The target is a 4'-phosphopantetheinyl transferase domain-containing protein from Pedobacter.

Target sequence: MLGNDIVDLDLAKIQSNWRRKNYLDKIFTTEEQLLISSAKRPDEMVWLLWSMKESAYKIYNRKTGIRNFAPKSLNCTIYPNNDQIKGTVSIDNDTYFTKSDIQLQYIHTIAAPIYGKLEKIKVTIYQSPNHPGDYRSTKPGCVSHHGQYLALVY

Starting binder sequence: VSDNWIALLDKAFELVDELAERPTEETLEELFEYMSQIESDFAVNVALNDIRKSLSPEKYARVKEKMLRYFRERDEEKFELIRDFFERNQ

All structures and effects on binding described here are computer predictions, not laboratory measurements.

The first variant, Asp3Asn, is about as likely to bind as the starting design, by the model. This residue, in the binder's opening loop, trades a hydrogen bond with target Gln15 for one with the backbone of His145, and shifts its packing from His145 to His146. The exchange appears even, and Asp3 stays.

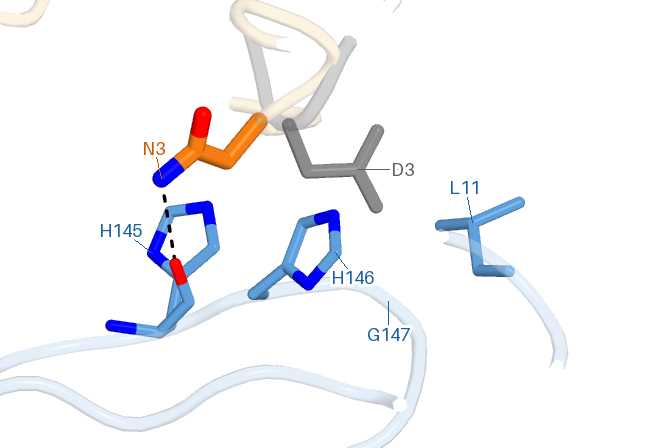
Asp3Asn is shown with the old side chain in gray, the new one in orange, and target residues including His145 and His146 in blue. Throughout, dashed lines are the polar contacts of just the one model drawn; the text goes by what most predictions agree on, which may be fewer bonds.

Asp50His, in the binder's third helix, is expected to reduce affinity sharply. Aspartate forms a salt bridge with target Lys26, whereas the mostly neutral histidine offers only a hydrogen bond. The binder's Asp17 also loses its bridge to that lysine, and Glu14 its bridge to target Arg20. Since this edit comes alone, it suggests that negative charge beside Lys26 matters.

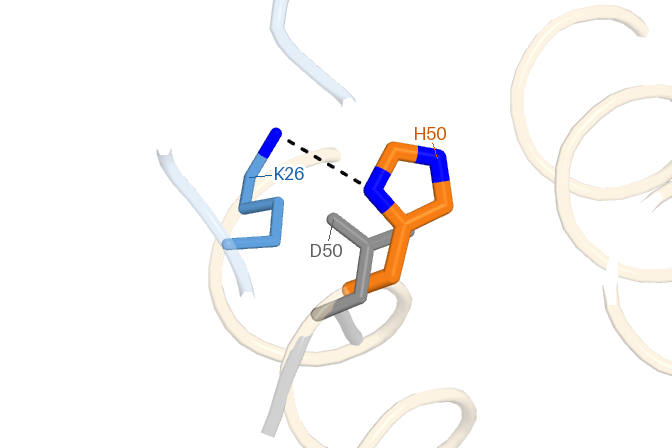
Asp50His is shown beside target Lys26.

Together, Ala7Arg, Asp10Glu and Phe13Ile in the first helix leave predicted affinity essentially unchanged. Arg7 rests against target Gln15 as alanine does. Glu10 gives up the salt bridge to target Arg20 but hydrogen-bonds with Ser16 and Tyr23, while Ile13 keeps target Tyr23 and Lys26 and loses Ile27. Gains may offset losses; none of the edits is kept.

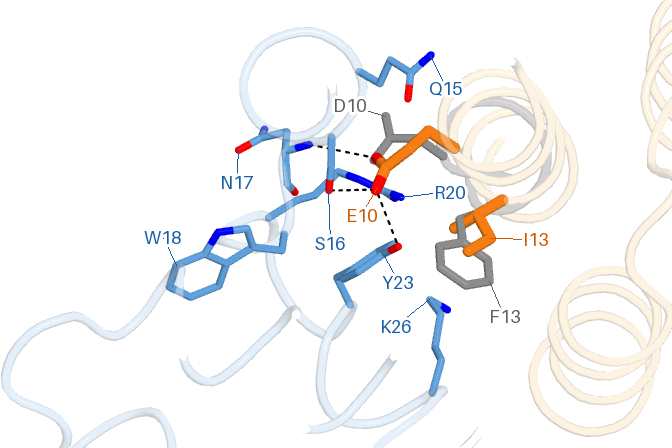
Asp10Glu and Phe13Ile are shown near target Ser16, Arg20, Tyr23 and Lys26.

With Asp41Glu in the third helix, the design is more likely to bind, by the model. Aspartate lies against target Tyr57 and pairs with Arg67. Glutamate keeps the salt bridge, packs along the arginine and hydrogen-bonds with the tyrosine, so its extra methylene probably places the same charge more comfortably. The binder's neighboring Phe42 also reaches target Leu74. This becomes the best design so far and the basis for further edits.

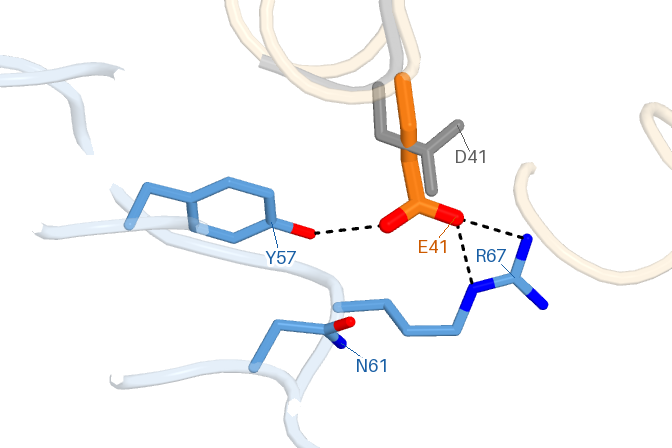
Asp41Glu is shown with target Tyr57, Asn61 and Arg67.

Combining Ile6Gln, Glu76Arg and Arg88Lys is expected to reduce affinity. In the first helix, Ile6 nestles among target Ala12, Gln15, Ser16, Trp47 and His146; polar glutamine loses Ser16 and His146. In the fifth helix, Lys88 lacks arginine's hydrogen bond to target Asn68, and position 76 has no lasting contact either way. The binder's Asp10 also releases target Arg20, leaving several possible causes. The edits are dropped.

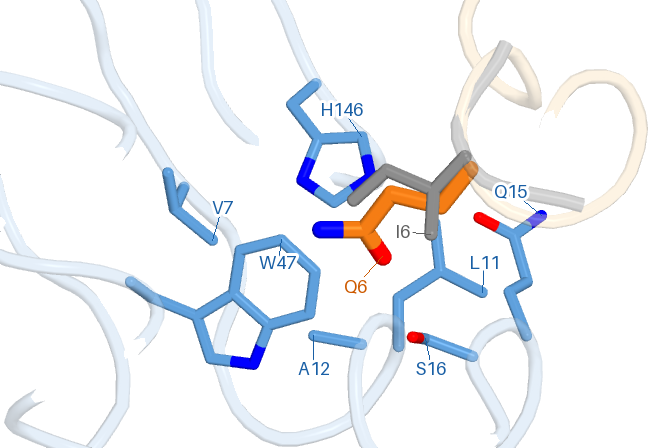
Ile6Gln is shown among target Ala12, Gln15, Ser16, Trp47 and His146.

Phe13Asn, Glu14Ile and Ser54Ala make a variant far less likely to bind, by the model. Asn13 hydrogen-bonds with target Arg20 and Lys26 but gives up the phenyl ring's packing against Tyr23 and Ile27. Ile14 still touches Arg20 but cannot pair with its charge, and binder Ser54 only grazes target Lys26 to begin with. The new polar contacts seem poor compensation for the lost hydrophobic surface and salt bridge.

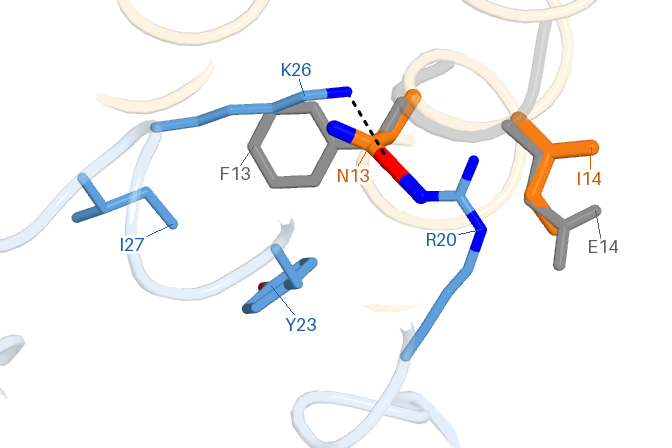
Phe13Asn and Glu14Ile are shown with target Arg20, Tyr23, Lys26 and Ile27.

Asn49Ser is expected to have little effect on affinity. The shorter side chain, in the third helix, keeps target Pro71 and loses Ala70, while binder Lys53 finds a salt bridge to target Asp25. A small polar residue seems adequate here, but Asn49 is retained.

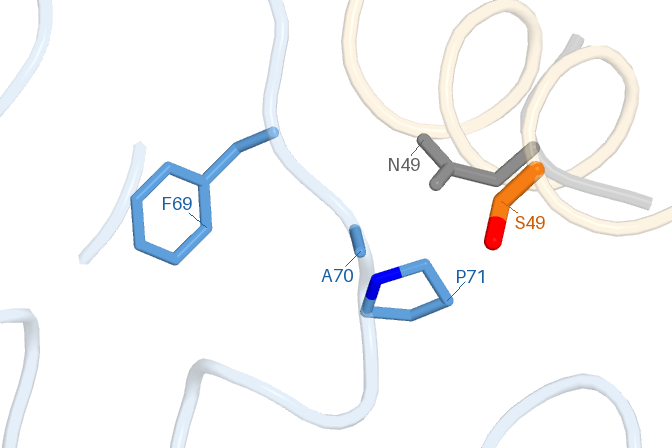
Asn49Ser is shown beside target Phe69, Ala70 and Pro71.

A large drop in affinity is predicted for Phe13Asp, Asp17Tyr and Val46Trp. Asp13 forms salt bridges with target Arg20 and Lys26 but leaves Tyr23 and Ile27. Tyr17 replaces a salt bridge to Lys26 with hydrogen bonds to that lysine and the backbone of target Lys21. Bulky Trp46 reaches the patch Phe13 vacates, but loses valine's contact with target Trp50. The rearrangement may fit less well than the original nonpolar pair, though no edit is isolated.

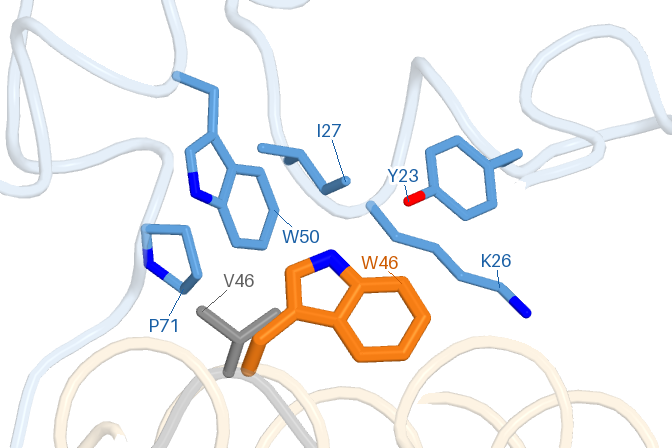
Val46Trp is shown with target Tyr23, Lys26, Ile27, Trp50 and Pro71.

The variant carrying Asp10Ile, Arg52Ile and Phe85Tyr is much less likely to bind, by the model. Asp10 hydrogen-bonds with the backbone of target Asn17 and pairs with Arg20; isoleucine can only lean against target Ser16 and Tyr23. Binder position 52 loses a marginal contact with target Ala70, while Tyr85 keeps target Asn68 and adds Phe69. Stripping the polar partner from the target's loop is the most plausible cause.

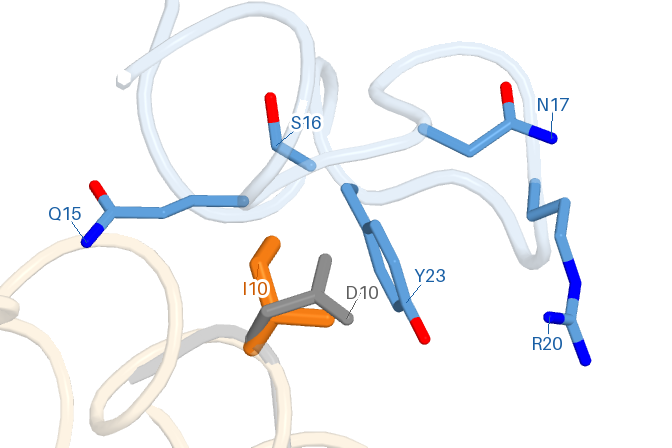
Asp10Ile is shown near target Ser16, Asn17, Arg20 and Tyr23.

Leu9Trp, Phe42Leu and Asn49Gly are together expected to reduce affinity greatly. Trp9 keeps target Trp50 and adds Ile27. Phe42 sits among target Trp50, Lys53, Glu54, Tyr57, Phe69 and Leu74, and the smaller leucine loses Glu54, Phe69 and Leu74 while gaining Pro71. Gly49 abandons target Ala70 and Pro71 and may loosen its helix. An underfilled aromatic pocket could account for part of the decline.

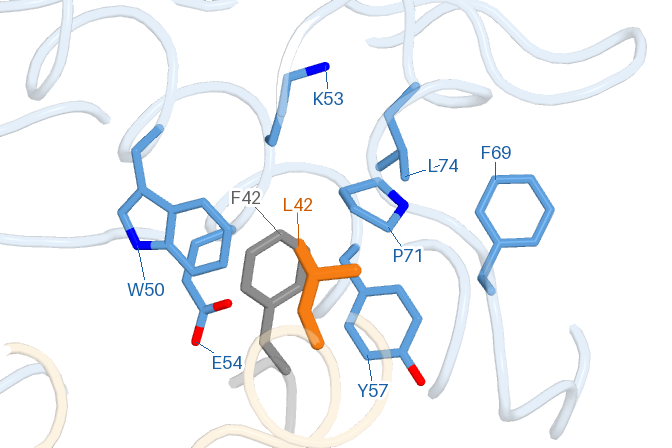
Phe42Leu is shown among target Trp50, Lys53, Glu54, Tyr57, Phe69, Pro71 and Leu74.

With Val1Arg, Ala7Val and Glu14Asp, the design is less likely to bind, by the model. The binder's first residue loses its hydrogen bond to target His145, while Val7 preserves the contact with Gln15. The shorter Asp14 still pairs with target Arg20 but no longer packs against it, and that arginine swaps binder Asp10 for Asp17 as a salt-bridge partner. These modest shifts do not single out a cause.

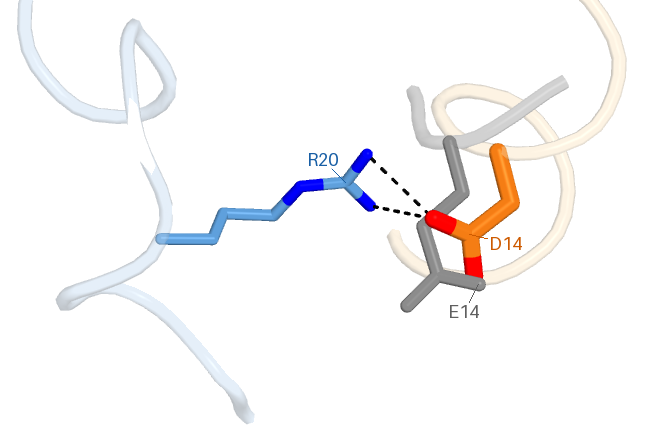
Glu14Asp is shown beside target Arg20.

Predicted affinity falls steeply with Asp17Ile, Asn49Asp and Leu81Ala. Ile17 forfeits the salt bridge to target Lys26, Asp49 keeps target Pro71 but not Ala70, and Ala81 scarcely reaches Arg67, which leucine lies against. Because serine at position 49 loses Ala70 without penalty, suspicion falls on the other two edits or on the new charge at 49.

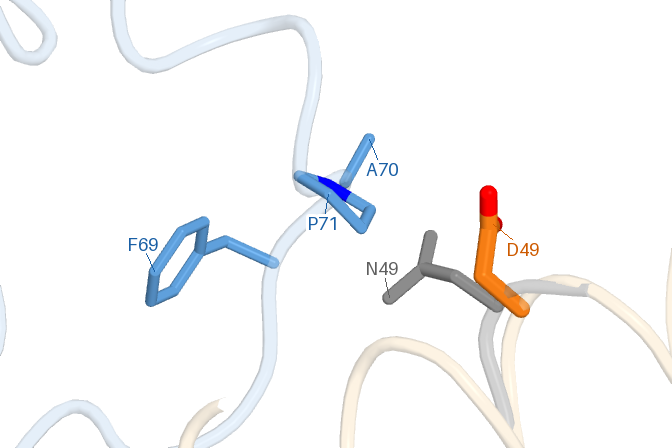
Asn49Asp is shown beside target Phe69, Ala70 and Pro71.

Ile6Lys, Asp10Asn and Val46Ile are expected to reduce affinity. Lys6 brings a charge into a largely nonpolar site and loses target Ala12 and Ser16. Neutral Asn10 keeps the hydrogen bond to the backbone of target Asn17 but lets go of Arg20. Ile46 retains valine's contacts and adds target Phe69, so the first two edits look the likelier liabilities.

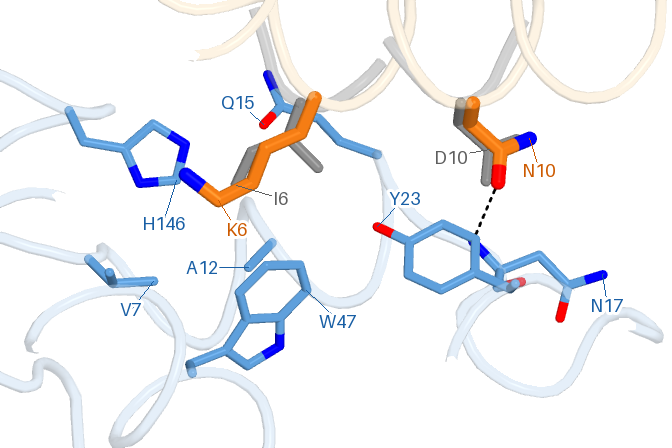
Ile6Lys and Asp10Asn are shown near target Ala12, Gln15, Asn17, Trp47 and His146.

By the model, Ile6Leu, Leu9Ile and Arg88Glu leave the binder far less likely to bind. Leu6 trades target Ser16 for Trp50, while Ile9 loses its hold on that tryptophan. Glu88 keeps the hydrogen bond to target Asn68 despite the reversed charge, and binder Glu14 detaches from target Arg20. Side-chain branching may matter to how the first helix sits, but the contacts do not fully explain so large a loss.

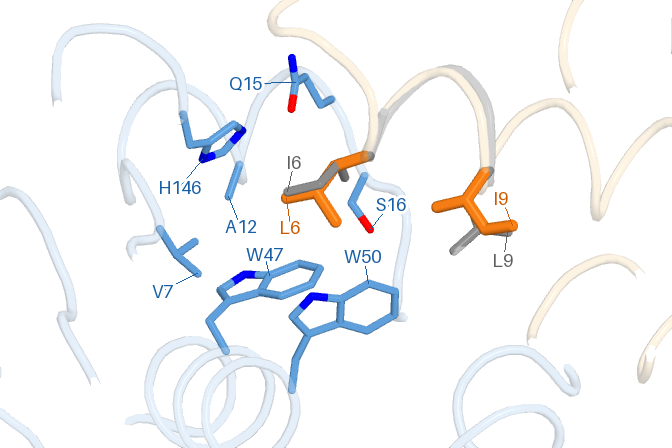
Ile6Leu and Leu9Ile are shown near target Ala12, Ser16, Trp47, Trp50 and His146.

Asp3Asn, now made on the design carrying Glu41, is again expected to leave affinity about the same. The hydrogen bond to target Gln15 disappears with nothing lasting in its place, which suggests that it contributes little. Asp3 remains.

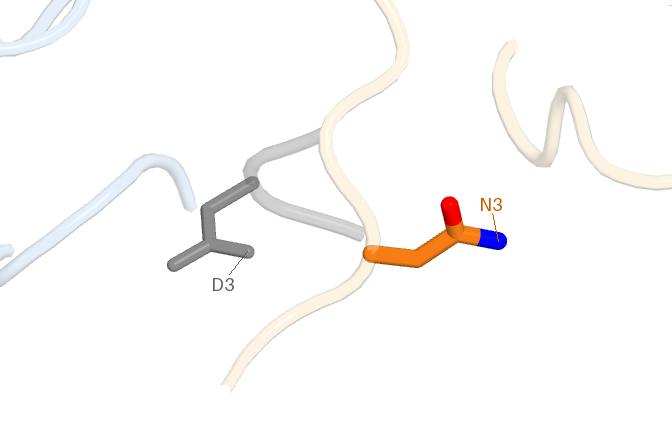
Asp3Asn is shown with the old binder laid onto the new pose and no target residue close enough to draw.

The variant with Asp17Phe, Glu41Asp and Arg88Trp is less likely to bind, by the model. Phe17 loses the salt bridge to target Lys26. Asp41 only rests against target Tyr57, without glutamate's hydrogen bond or its pairing with Arg67, and Trp88 merely brushes target Asn68. Each edit removes a polar interaction, and the result agrees with the earlier preference for glutamate at 41.

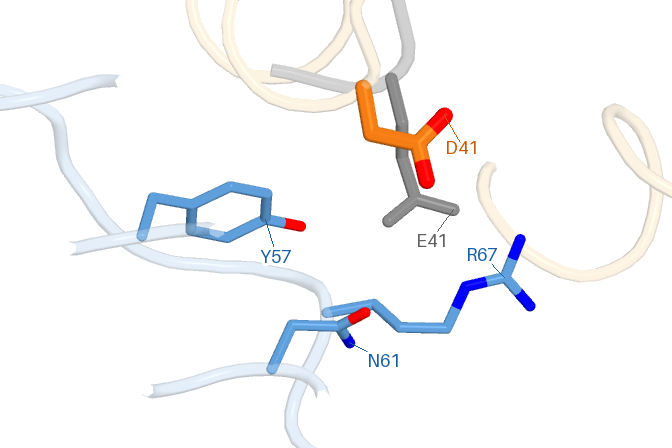
Glu41Asp is shown with target Tyr57, Asn61 and Arg67.

Ala43Val, Lys53Ser and Asp84Glu are expected to enhance affinity. Val43 packs against target Trp50, with which alanine has no steady contact in the best design so far. In the fifth helix, Glu84 forms a salt bridge with target Arg67, which aspartate hardly reaches. Binder position 53 has no lasting contact before or after. The longer reach at 43 and 84 may explain the gain, although Glu14 loses its salt bridge to target Arg20 and Glu41 its hydrogen bond to Tyr57. All three edits are kept.

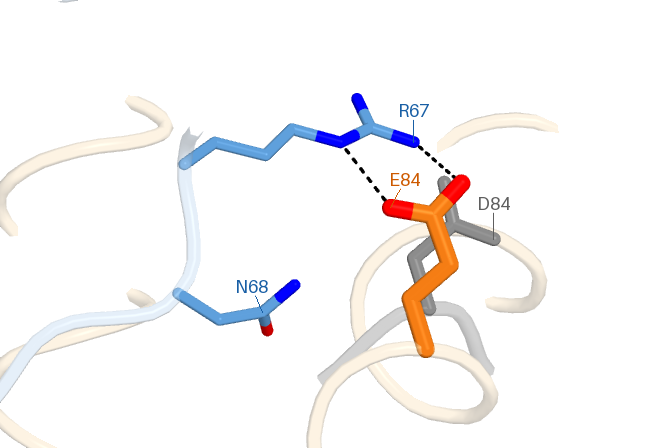
Asp84Glu is shown beside target Arg67 and Asn68.

The best design overall thus carries Asp41Glu, Ala43Val, Lys53Ser and Asp84Glu. By the model, it is far more likely to bind than the starting design, and its interface is predicted with confidence.

Final binder sequence: VSDNWIALLDKAFELVDELAERPTEETLEELFEYMSQIESEFVVNVALNDIRSSLSPEKYARVKEKMLRYFRERDEEKFELIREFFERNQ

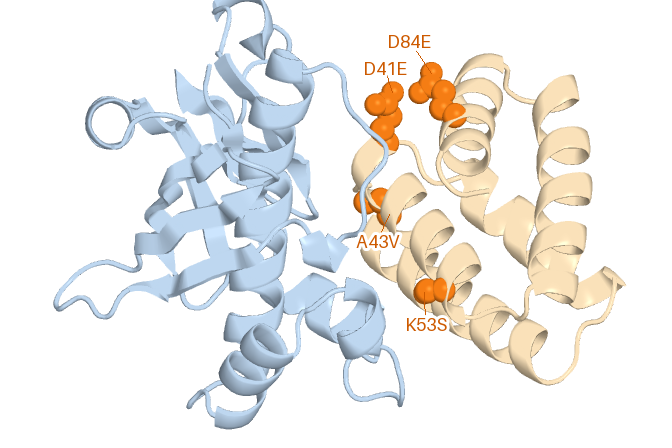
The final complex is shown with the target in pale blue, the binder in pale orange, and side chains that differ from the start as orange spheres.

The predictions favor a binder that covers the target's nonpolar patches and meets its basic side chains with acids. Binder Leu9, Phe42, Val43 and Val46 gather around target Trp50, with the phenyl ring extending to Tyr57 and Phe69. Ile6 sits by target Trp47, and position 13 seems to need a hydrophobic residue against target Tyr23. Around these, the favored pairings are binder Asp17 and Asp50 with target Lys26, Asp10 with the target's Asn17 and Arg20 loop, and Glu41 and Glu84 with target Arg67. Single edits support only aspartate at 50 and glutamate at 41; the other preferences are inferred from grouped edits and contacts.

Binder position 3 tolerates asparagine, and 49 tolerates serine. The predictions argue against neutralizing the acids facing target Lys26 or the Arg20 loop, placing polar residues at binder positions 6 or 13, or shrinking Phe42, and they caution that even a swap between leucine and isoleucine at 6 or 9 may be costly.